A phenylalanine lay exposed on a strand of the target, an aromatic ring in a site otherwise rich in lysine and arginine. The target was a bacterial protein, the cytotoxic translational repressor of a toxin-antitoxin stability system, and the binder was a nanobody. Every complex we will discuss was modelled, and every outcome was predicted from those models rather than measured.

The target sequence was: MVKIQKILEKKEIVIELKKRDLIKQYRKAKQYLLQGNTLQTKFKERHPKGSGIWYFRINKQYRALGVFNDEGDLIIFKIDNHQ

The starting nanobody was: EVQLVESGGGVVQPGRSLRLSCAASGFTFSSYLMHWVRQAPGKGLEWIGWIFSLGVLHYNPSLKSLVTISRDDSTNTLYLQMNSLRAEDTAIYYCARDGGKGFGIEFDYWGKGTLVTVSS

Co-folded model of the target and the binder:
Amino acid sequence: MVKIQKILEKKEIVIELKKRDLIKQYRKAKQYLLQGNTLQTKFKERHPKGSGIWYFRINKQYRALGVFNDEGDLIIFKIDNHQ
Amino acid sequence: EVQLVESGGGVVQPGRSLRLSCAASGFTFSSYLMHWVRQAPGKGLEWIGWIFSLGVLHYNPSLKSLVTISRDDSTNTLYLQMNSLRAEDTAIYYCARDGGKGFGIEFDYWGKGTLVTVSS
């Protein structure tokens, strides 16, 4: 099970979440993920193992992409349309 | 038309450094994760690392001490700095655009590559 210390956003991510009206859904997904709910959020590393690209679901259309820093924080760097 | 053109390869002596470039055109470069991959003679592809805008990047753990990936979004250019080159670093080096929306890394466009030969 992958441990997440904190989830941190690059400043551009907050701006994009506002533009796409995703703030409430993102905060809910973030809360679930920090509580360890990796199944509900569909938290996964992109294949292959070691790629360093992790994602979790915001809603049916959007995912957040992140990379871990050395402290174990998940740094969110992109909002992706996964269709 | 999406184009990726690698350059900077050549014959270098072991222990030397080399910087490769990848010129990108035909798409919004800053919006894409970009990858470096290489293929040694007679071997499969080896993924080196990826970079997104604003310095967000990740390296293949086996190579991270040997390489530095950077990008300049103002000139649409991706770079690979390689230090302390060894004979085993002889390969064709490719830059590739991440086109993945699925569960894996997918390269939707890549260049013809640039050959690096490390030989004494």

Numbering ran sequentially along each chain, with no antibody scheme. That phenylalanine was the target's F77, which formed a hydrophobic patch with I53 and V67. Nearby ran a target loop carrying R46, H47 and S51. The nanobody covered the patch mainly with CDR2, helped by L33 of CDR1, and laid CDR3 along the loop. Each candidate was compared with the template, meaning the best design up to that point.

We begin in CDR2 with the swap H58G, which scored about level with the template. The histidine had hydrogen-bonded to the backbone of the target's G50 and rested against S51 and G52, whereas glycine only grazed S51. Those contacts were apparently dispensable, or were offset by a new backbone hydrogen bond from the binder's G102 to the target's R63. The template stayed.

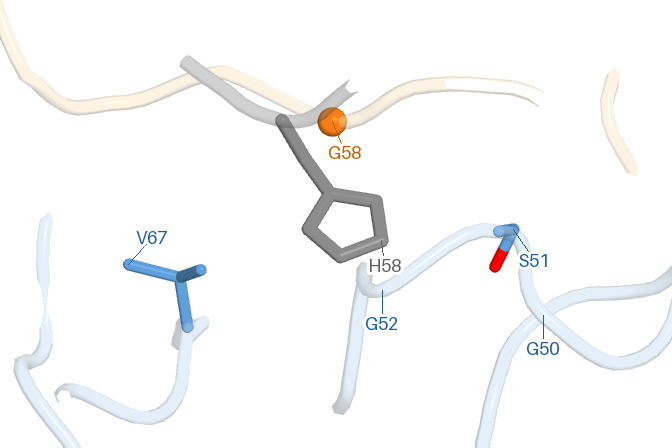
H58G, with the old side chain in gray, the new residue in orange and the target's G50, S51, G52 and V67 in blue. These views use one predicted model apiece and draw its polar contacts as dashes; the discussion ignores those that don't recur across predictions.

The next candidate combined F52Y and H58F in CDR2, and it scored above the template. Tyrosine kept the old ring's contacts with the target's F77 and K78. Phenylalanine at 58 gave up the hydrogen bond to the target's G50 but reached V67, while the binder's V56 picked up the target's K10. Fuller coverage of the patch may have helped, though neither swap was tested alone. Both were carried forward.

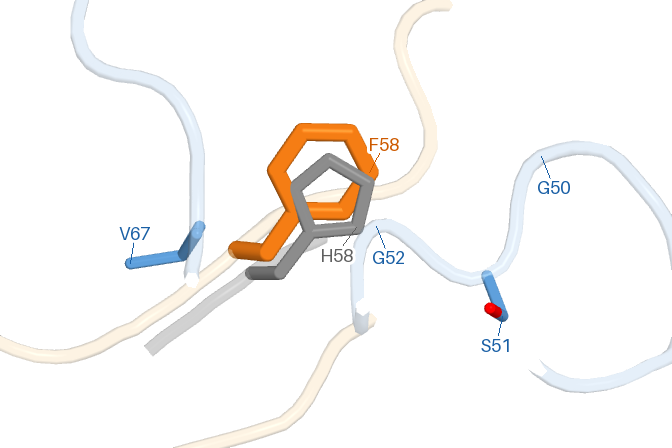
H58F beside the target's G50, S51, G52 and V67.

W50V, also in CDR2, scored far below the template. The tryptophan had spanned the target's I53, V67 and F77 while donating a hydrogen bond to the backbone of S51. With valine, the nanobody could not be placed reliably. A small aliphatic side chain presumably supplied neither the breadth nor the donor.

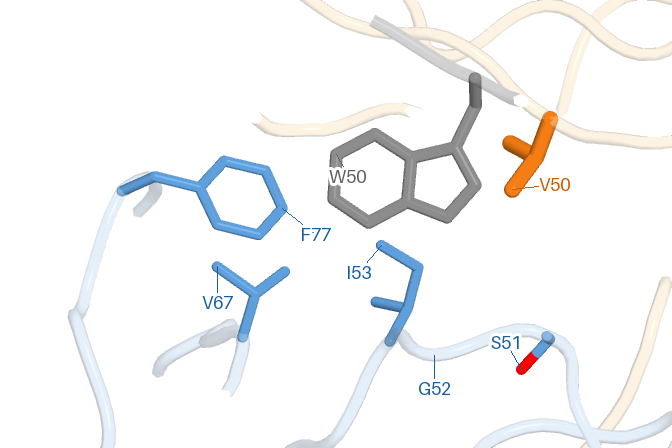
W50V with the target's S51, G52, I53, V67 and F77.

Pairing Y52H in CDR2 with F103Y in CDR3 gave a candidate that scored far below the template. The binder's Y52 had lain against the target's F77 and K78, and its F103 against the target's Y55 and H82. No trustworthy arrangement emerged afterwards. The smaller, more polar histidine may have suited F77 poorly, but the added hydroxyl at 103 could also have been responsible.

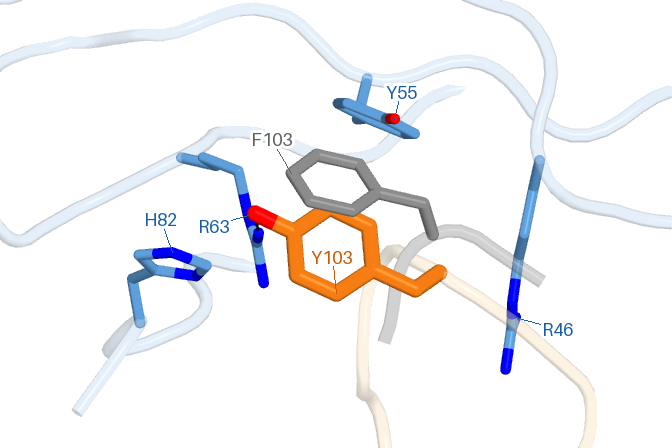
F103Y near the target's R46, Y55, R63 and H82.

With I105A in CDR3, the design scored about the same as the template, which was retained. Isoleucine had touched the target's R46, P48, S51 and I53. Alanine lost all of that packing and kept only the main-chain hydrogen bond with the target's H47. So a side chain with many neighbours seemed to contribute little.

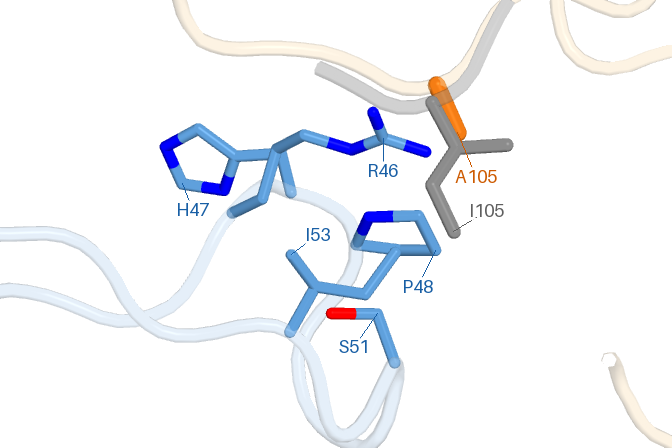
I105A among the target's R46, H47, P48, S51 and I53.

Over in CDR1, L33T scored below the template. Leucine had reached the target's I53 and F77, but the shorter, polar threonine made no lasting contact. The salt bridge between the binder's D98 and the target's R46 disappeared too. The likely lesson was that this position needed hydrophobic bulk, perhaps partly to keep nearby residues seated.

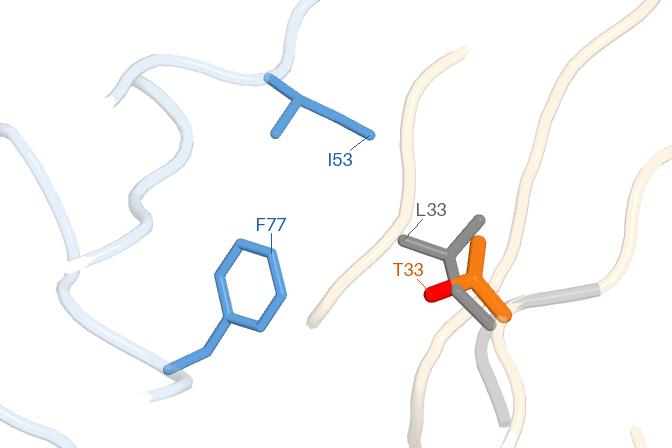
L33T alongside the target's I53 and F77.

The CDR2 swap V56I scored on a par with the template. Valine already met the target's K10 and F77, and isoleucine's extra carbon extended that to V67 and I75. More hydrophobic contact might have been expected to help, and the contacts did not explain why it made no difference. Valine stayed.

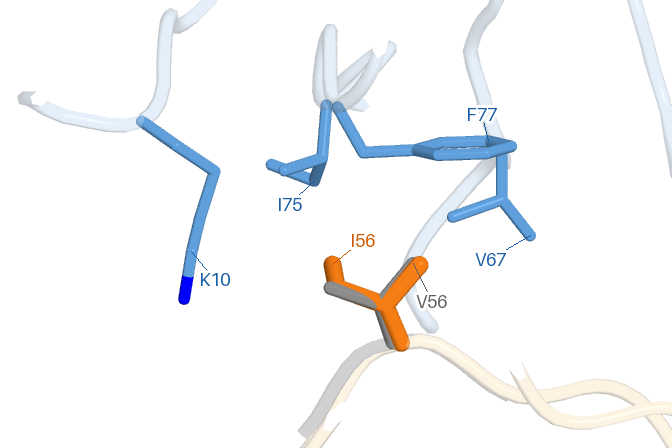
V56I with the target's K10, V67, I75 and F77.

Back in CDR3, I105H scored neither clearly above nor below the template, and was not kept. Histidine held none of isoleucine's contacts steadily, and both it and the binder's F103 lost their main-chain hydrogen bonds with the target's H47. That so much could go suggested that the predicted binding rested mostly elsewhere.

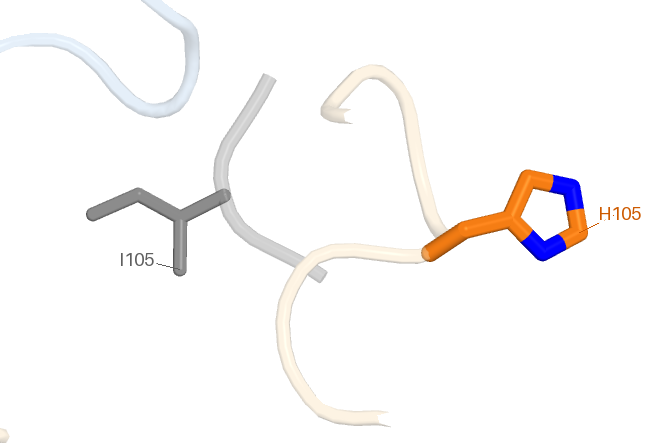
I105H, with the old binder overlaid on the new pose.

At the same position, I105F scored roughly even with the template. The ring leaned on the target's P48 and S51, without isoleucine's contacts to R46, H47 and I53. Small, polar and aromatic replacements had now all fared alike, marking this as a tolerant position. Isoleucine remained.

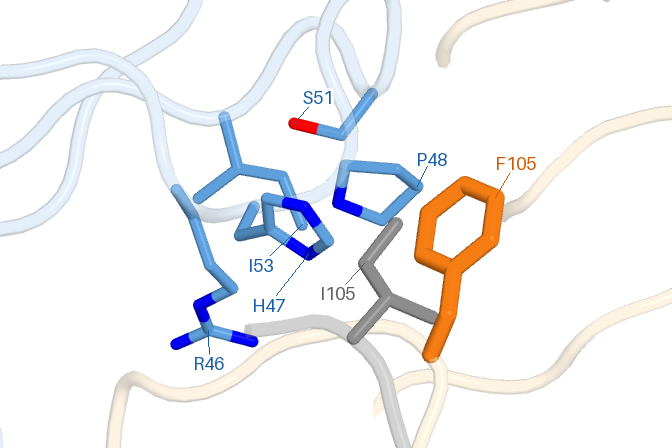
I105F beside the target's R46, H47, P48, S51 and I53.

Another candidate brought G100Q and F103E into CDR3 and scored about level with the template. Glutamine merely brushed the target's R46 and K78. Glutamate formed a salt bridge with the target's K44 and kept contact with H47 and Y55, but lost H82, while the binder's I105 slipped off the target's P48 and I53. Gains and losses may have cancelled, and exposed salt bridges often add little. Neither swap was adopted.

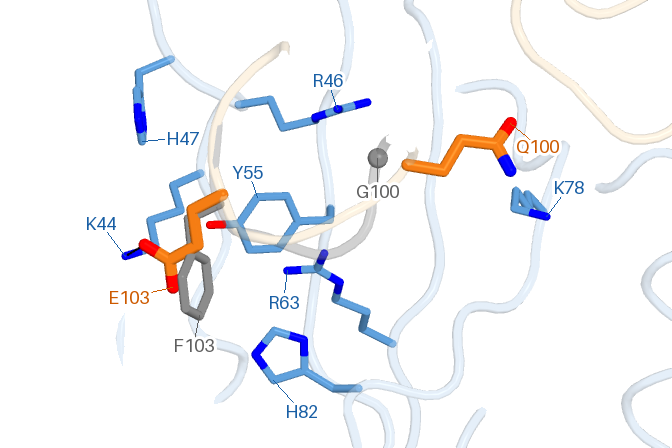
F103E and G100Q with the target's K44, R46, H47, Y55, R63, K78 and H82.

When CDR2 received Y52R, the candidate scored far below the template. Tyrosine had offered a flat face to the target's F77 and K78, and with arginine no dependable complex was predicted. Removing the ring and placing a positive charge beside a lysine were both plausible costs. The earlier histidine candidate also fitted a preference for a six-membered aromatic ring here.

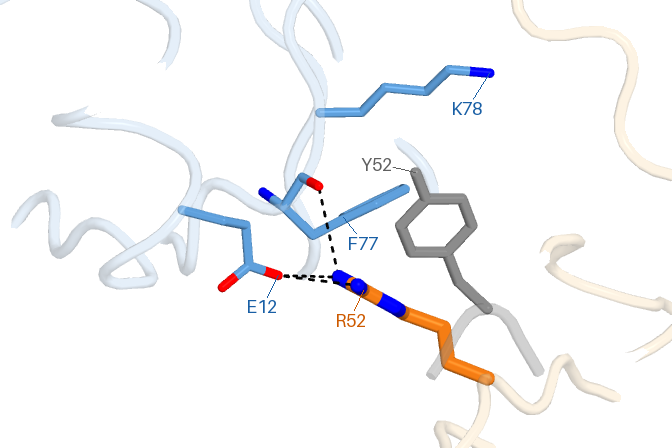
Y52R near the target's E12, F77 and K78.

W50T in CDR2 came together with G104E in CDR3, and the pair scored far below the template. The glycine had only skimmed the target's R46 and H47, whereas the tryptophan had covered the hydrophobic patch. The new complex was too uncertain to read. Given the valine result, losing tryptophan was probably enough, although a cost from glutamate could not be excluded.

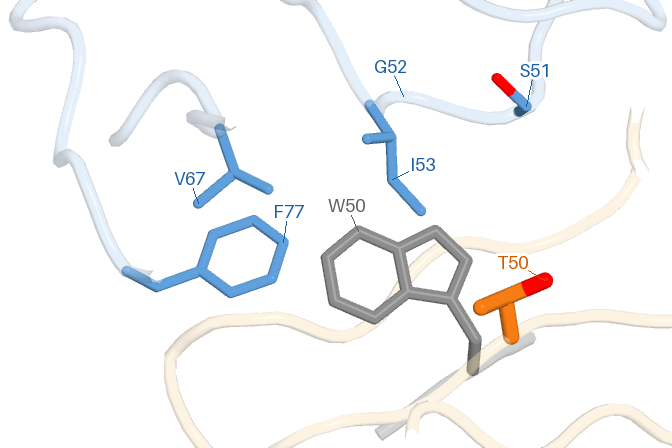
W50T among the target's S51, G52, I53, V67 and F77.

A candidate carrying W50L and the CDR3 swap G102Q also scored far below the template. The glycine had sat at the fringe of the target's R46 and R63, and again no reliable placement was found. Leucine preserved hydrophobicity at 50, but lacked the broad ring and the donor for the target's S51. That seemed the likelier cause, though glutamine's share remained unknown.

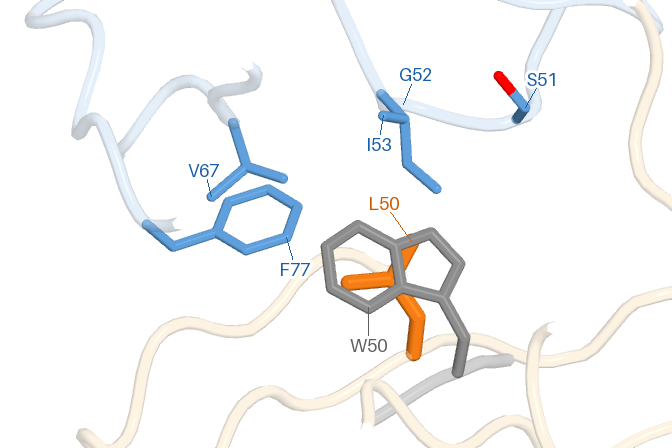
W50L beside the target's S51, G52, I53, V67 and F77.

Next came L33I in CDR1 with F103P in CDR3, which together scored above the template. Isoleucine stayed on the target's F77 and let go of I53. Proline gave up the target's Y55 and H82 but preserved the main-chain bond with H47, and the binder's S31 gained a backbone hydrogen bond to the target's K78. Proline may have stiffened CDR3 usefully, but the credit could not be divided. Both swaps entered the template.

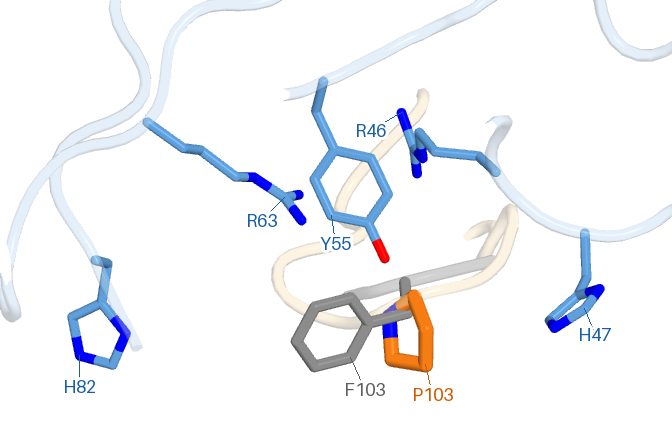
F103P with the target's R46, H47, Y55, R63 and H82.

L54G, in CDR2, scored above that template and replaced it. The leucine had no stable contact by then, and glycine scarcely reached the target's K10. Elsewhere, the binder's P103 settled against the target's H47, while its S31 lost the bond to the target's K78. These contacts explained little. Perhaps glycine eased the turn of the loop or removed bulk that had no partner.

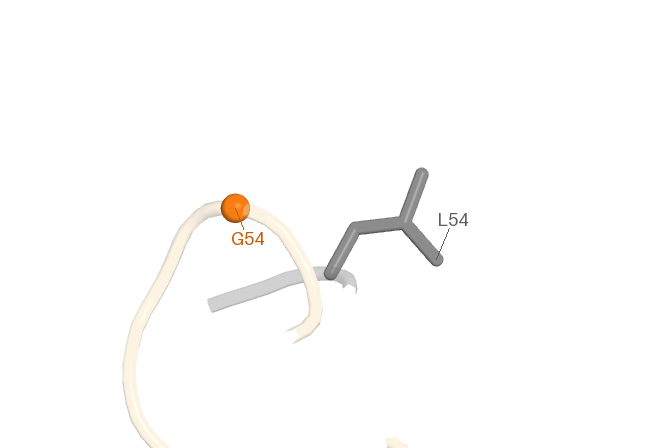
L54G, with the old binder superimposed on the new pose.

The neighbouring CDR3 swaps G100Y and K101Y scored far below the template. Tyrosine at 100 made new contacts with the target's L65 and D80. At 101, however, lysine had hydrogen-bonded to the backbone of the target's N81 and lain against H82, and tyrosine found no steady partner. Losing the lysine, losing glycine's flexibility or crowding the loop could each have been to blame.

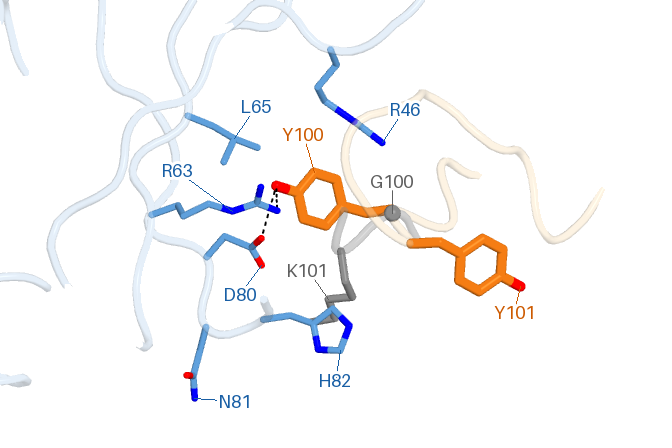
G100Y and K101Y near the target's R46, R63, L65, D80, N81 and H82.

One position earlier in CDR3, G99T scored above the template. Glycine had made no consistent contact, and threonine itself only grazed the target's R46. But the binder's K101 gained a backbone hydrogen bond to the target's R46 and a salt bridge with D80, and its S31 regained the bond to the target's K78. Threonine probably acted indirectly, by shaping the loop, and it was carried forward.

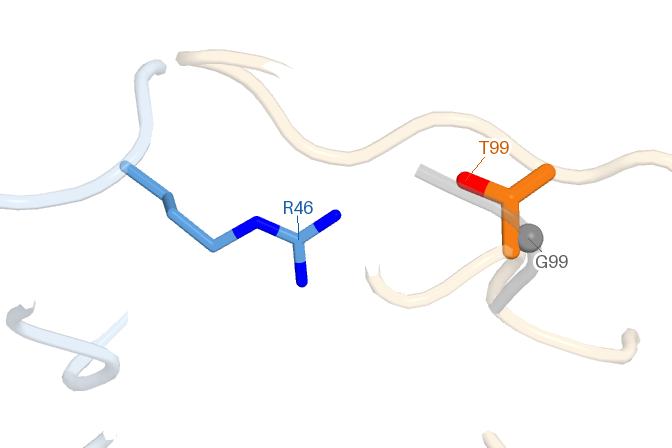
G99T next to the target's R46.

In CDR2, the candidate with W50Y scored far below the template. Tryptophan had still bridged the target's S51 backbone and the patch of I53, V67 and F77, and tyrosine yielded no credible complex. Since tyrosine also offered a ring and a hydrogen-bond donor, the particular size and geometry of the indole appeared to matter.

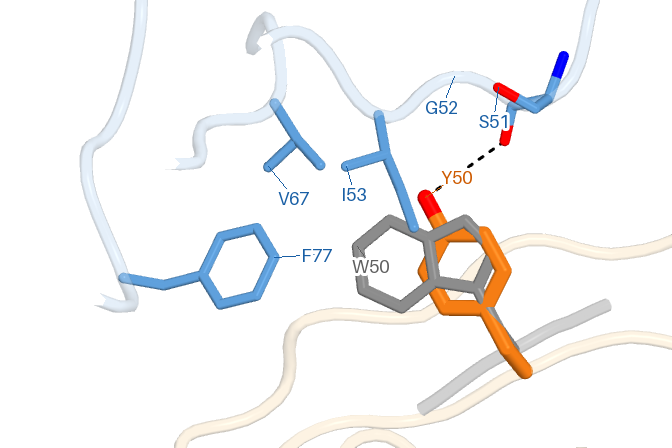
W50Y with the target's S51, G52, I53, V67 and F77.

The best design overall was therefore the one carrying L33I, F52Y, L54G, H58F, G99T and F103P. It scored far above the starting nanobody in predicted binding, and its interface was modelled with confidence.

Its sequence was: EVQLVESGGGVVQPGRSLRLSCAASGFTFSSYIMHWVRQAPGKGLEWIGWIYSGGVLFYNPSLKSLVTISRDDSTNTLYLQMNSLRAEDTAIYYCARDTGKGPGIEFDYWGKGTLVTVSS

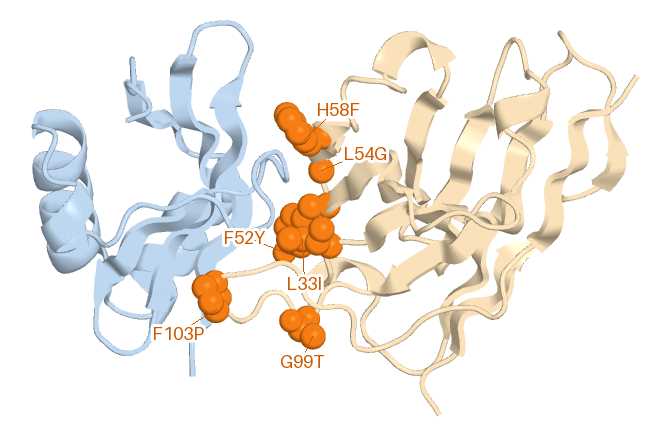
The whole final complex, with the target in pale blue, the binder in pale orange and side chains that differ from the start as orange spheres.

So what did this target want from a binder? Above all, the predictions favored broad aromatic cover for its I53, V67 and F77. That meant tryptophan at binder position 50, which also bonded to the target's S51 backbone, and tyrosine or phenylalanine at binder position 52. Around those, the favored binders had leucine or isoleucine at 33, a branched hydrophobic residue at 56 and phenylalanine at the more forgiving position 58.

In CDR3, the predictions seemed to favor loop shape and polar pairing over bulk. The best binder combined T99 and P103 with glycines at 100, 102 and 104, presenting its backbone to the target's R46, H47 and R63. Its D98 paired with the target's R46, and its K101 with the target's D80. Binder position 105 accepted varied side chains, and position 54 in CDR2 did better with none.

The swaps to avoid in the binder were any of the tested replacements for W50, arginine at 52, threonine at 33, histidine at 52 combined with tyrosine at 103, and paired tyrosines at 100 and 101. Extra contacts alone did not reliably raise predicted binding, which was best when the aromatic core stayed intact and CDR3 met the target's charges and backbone.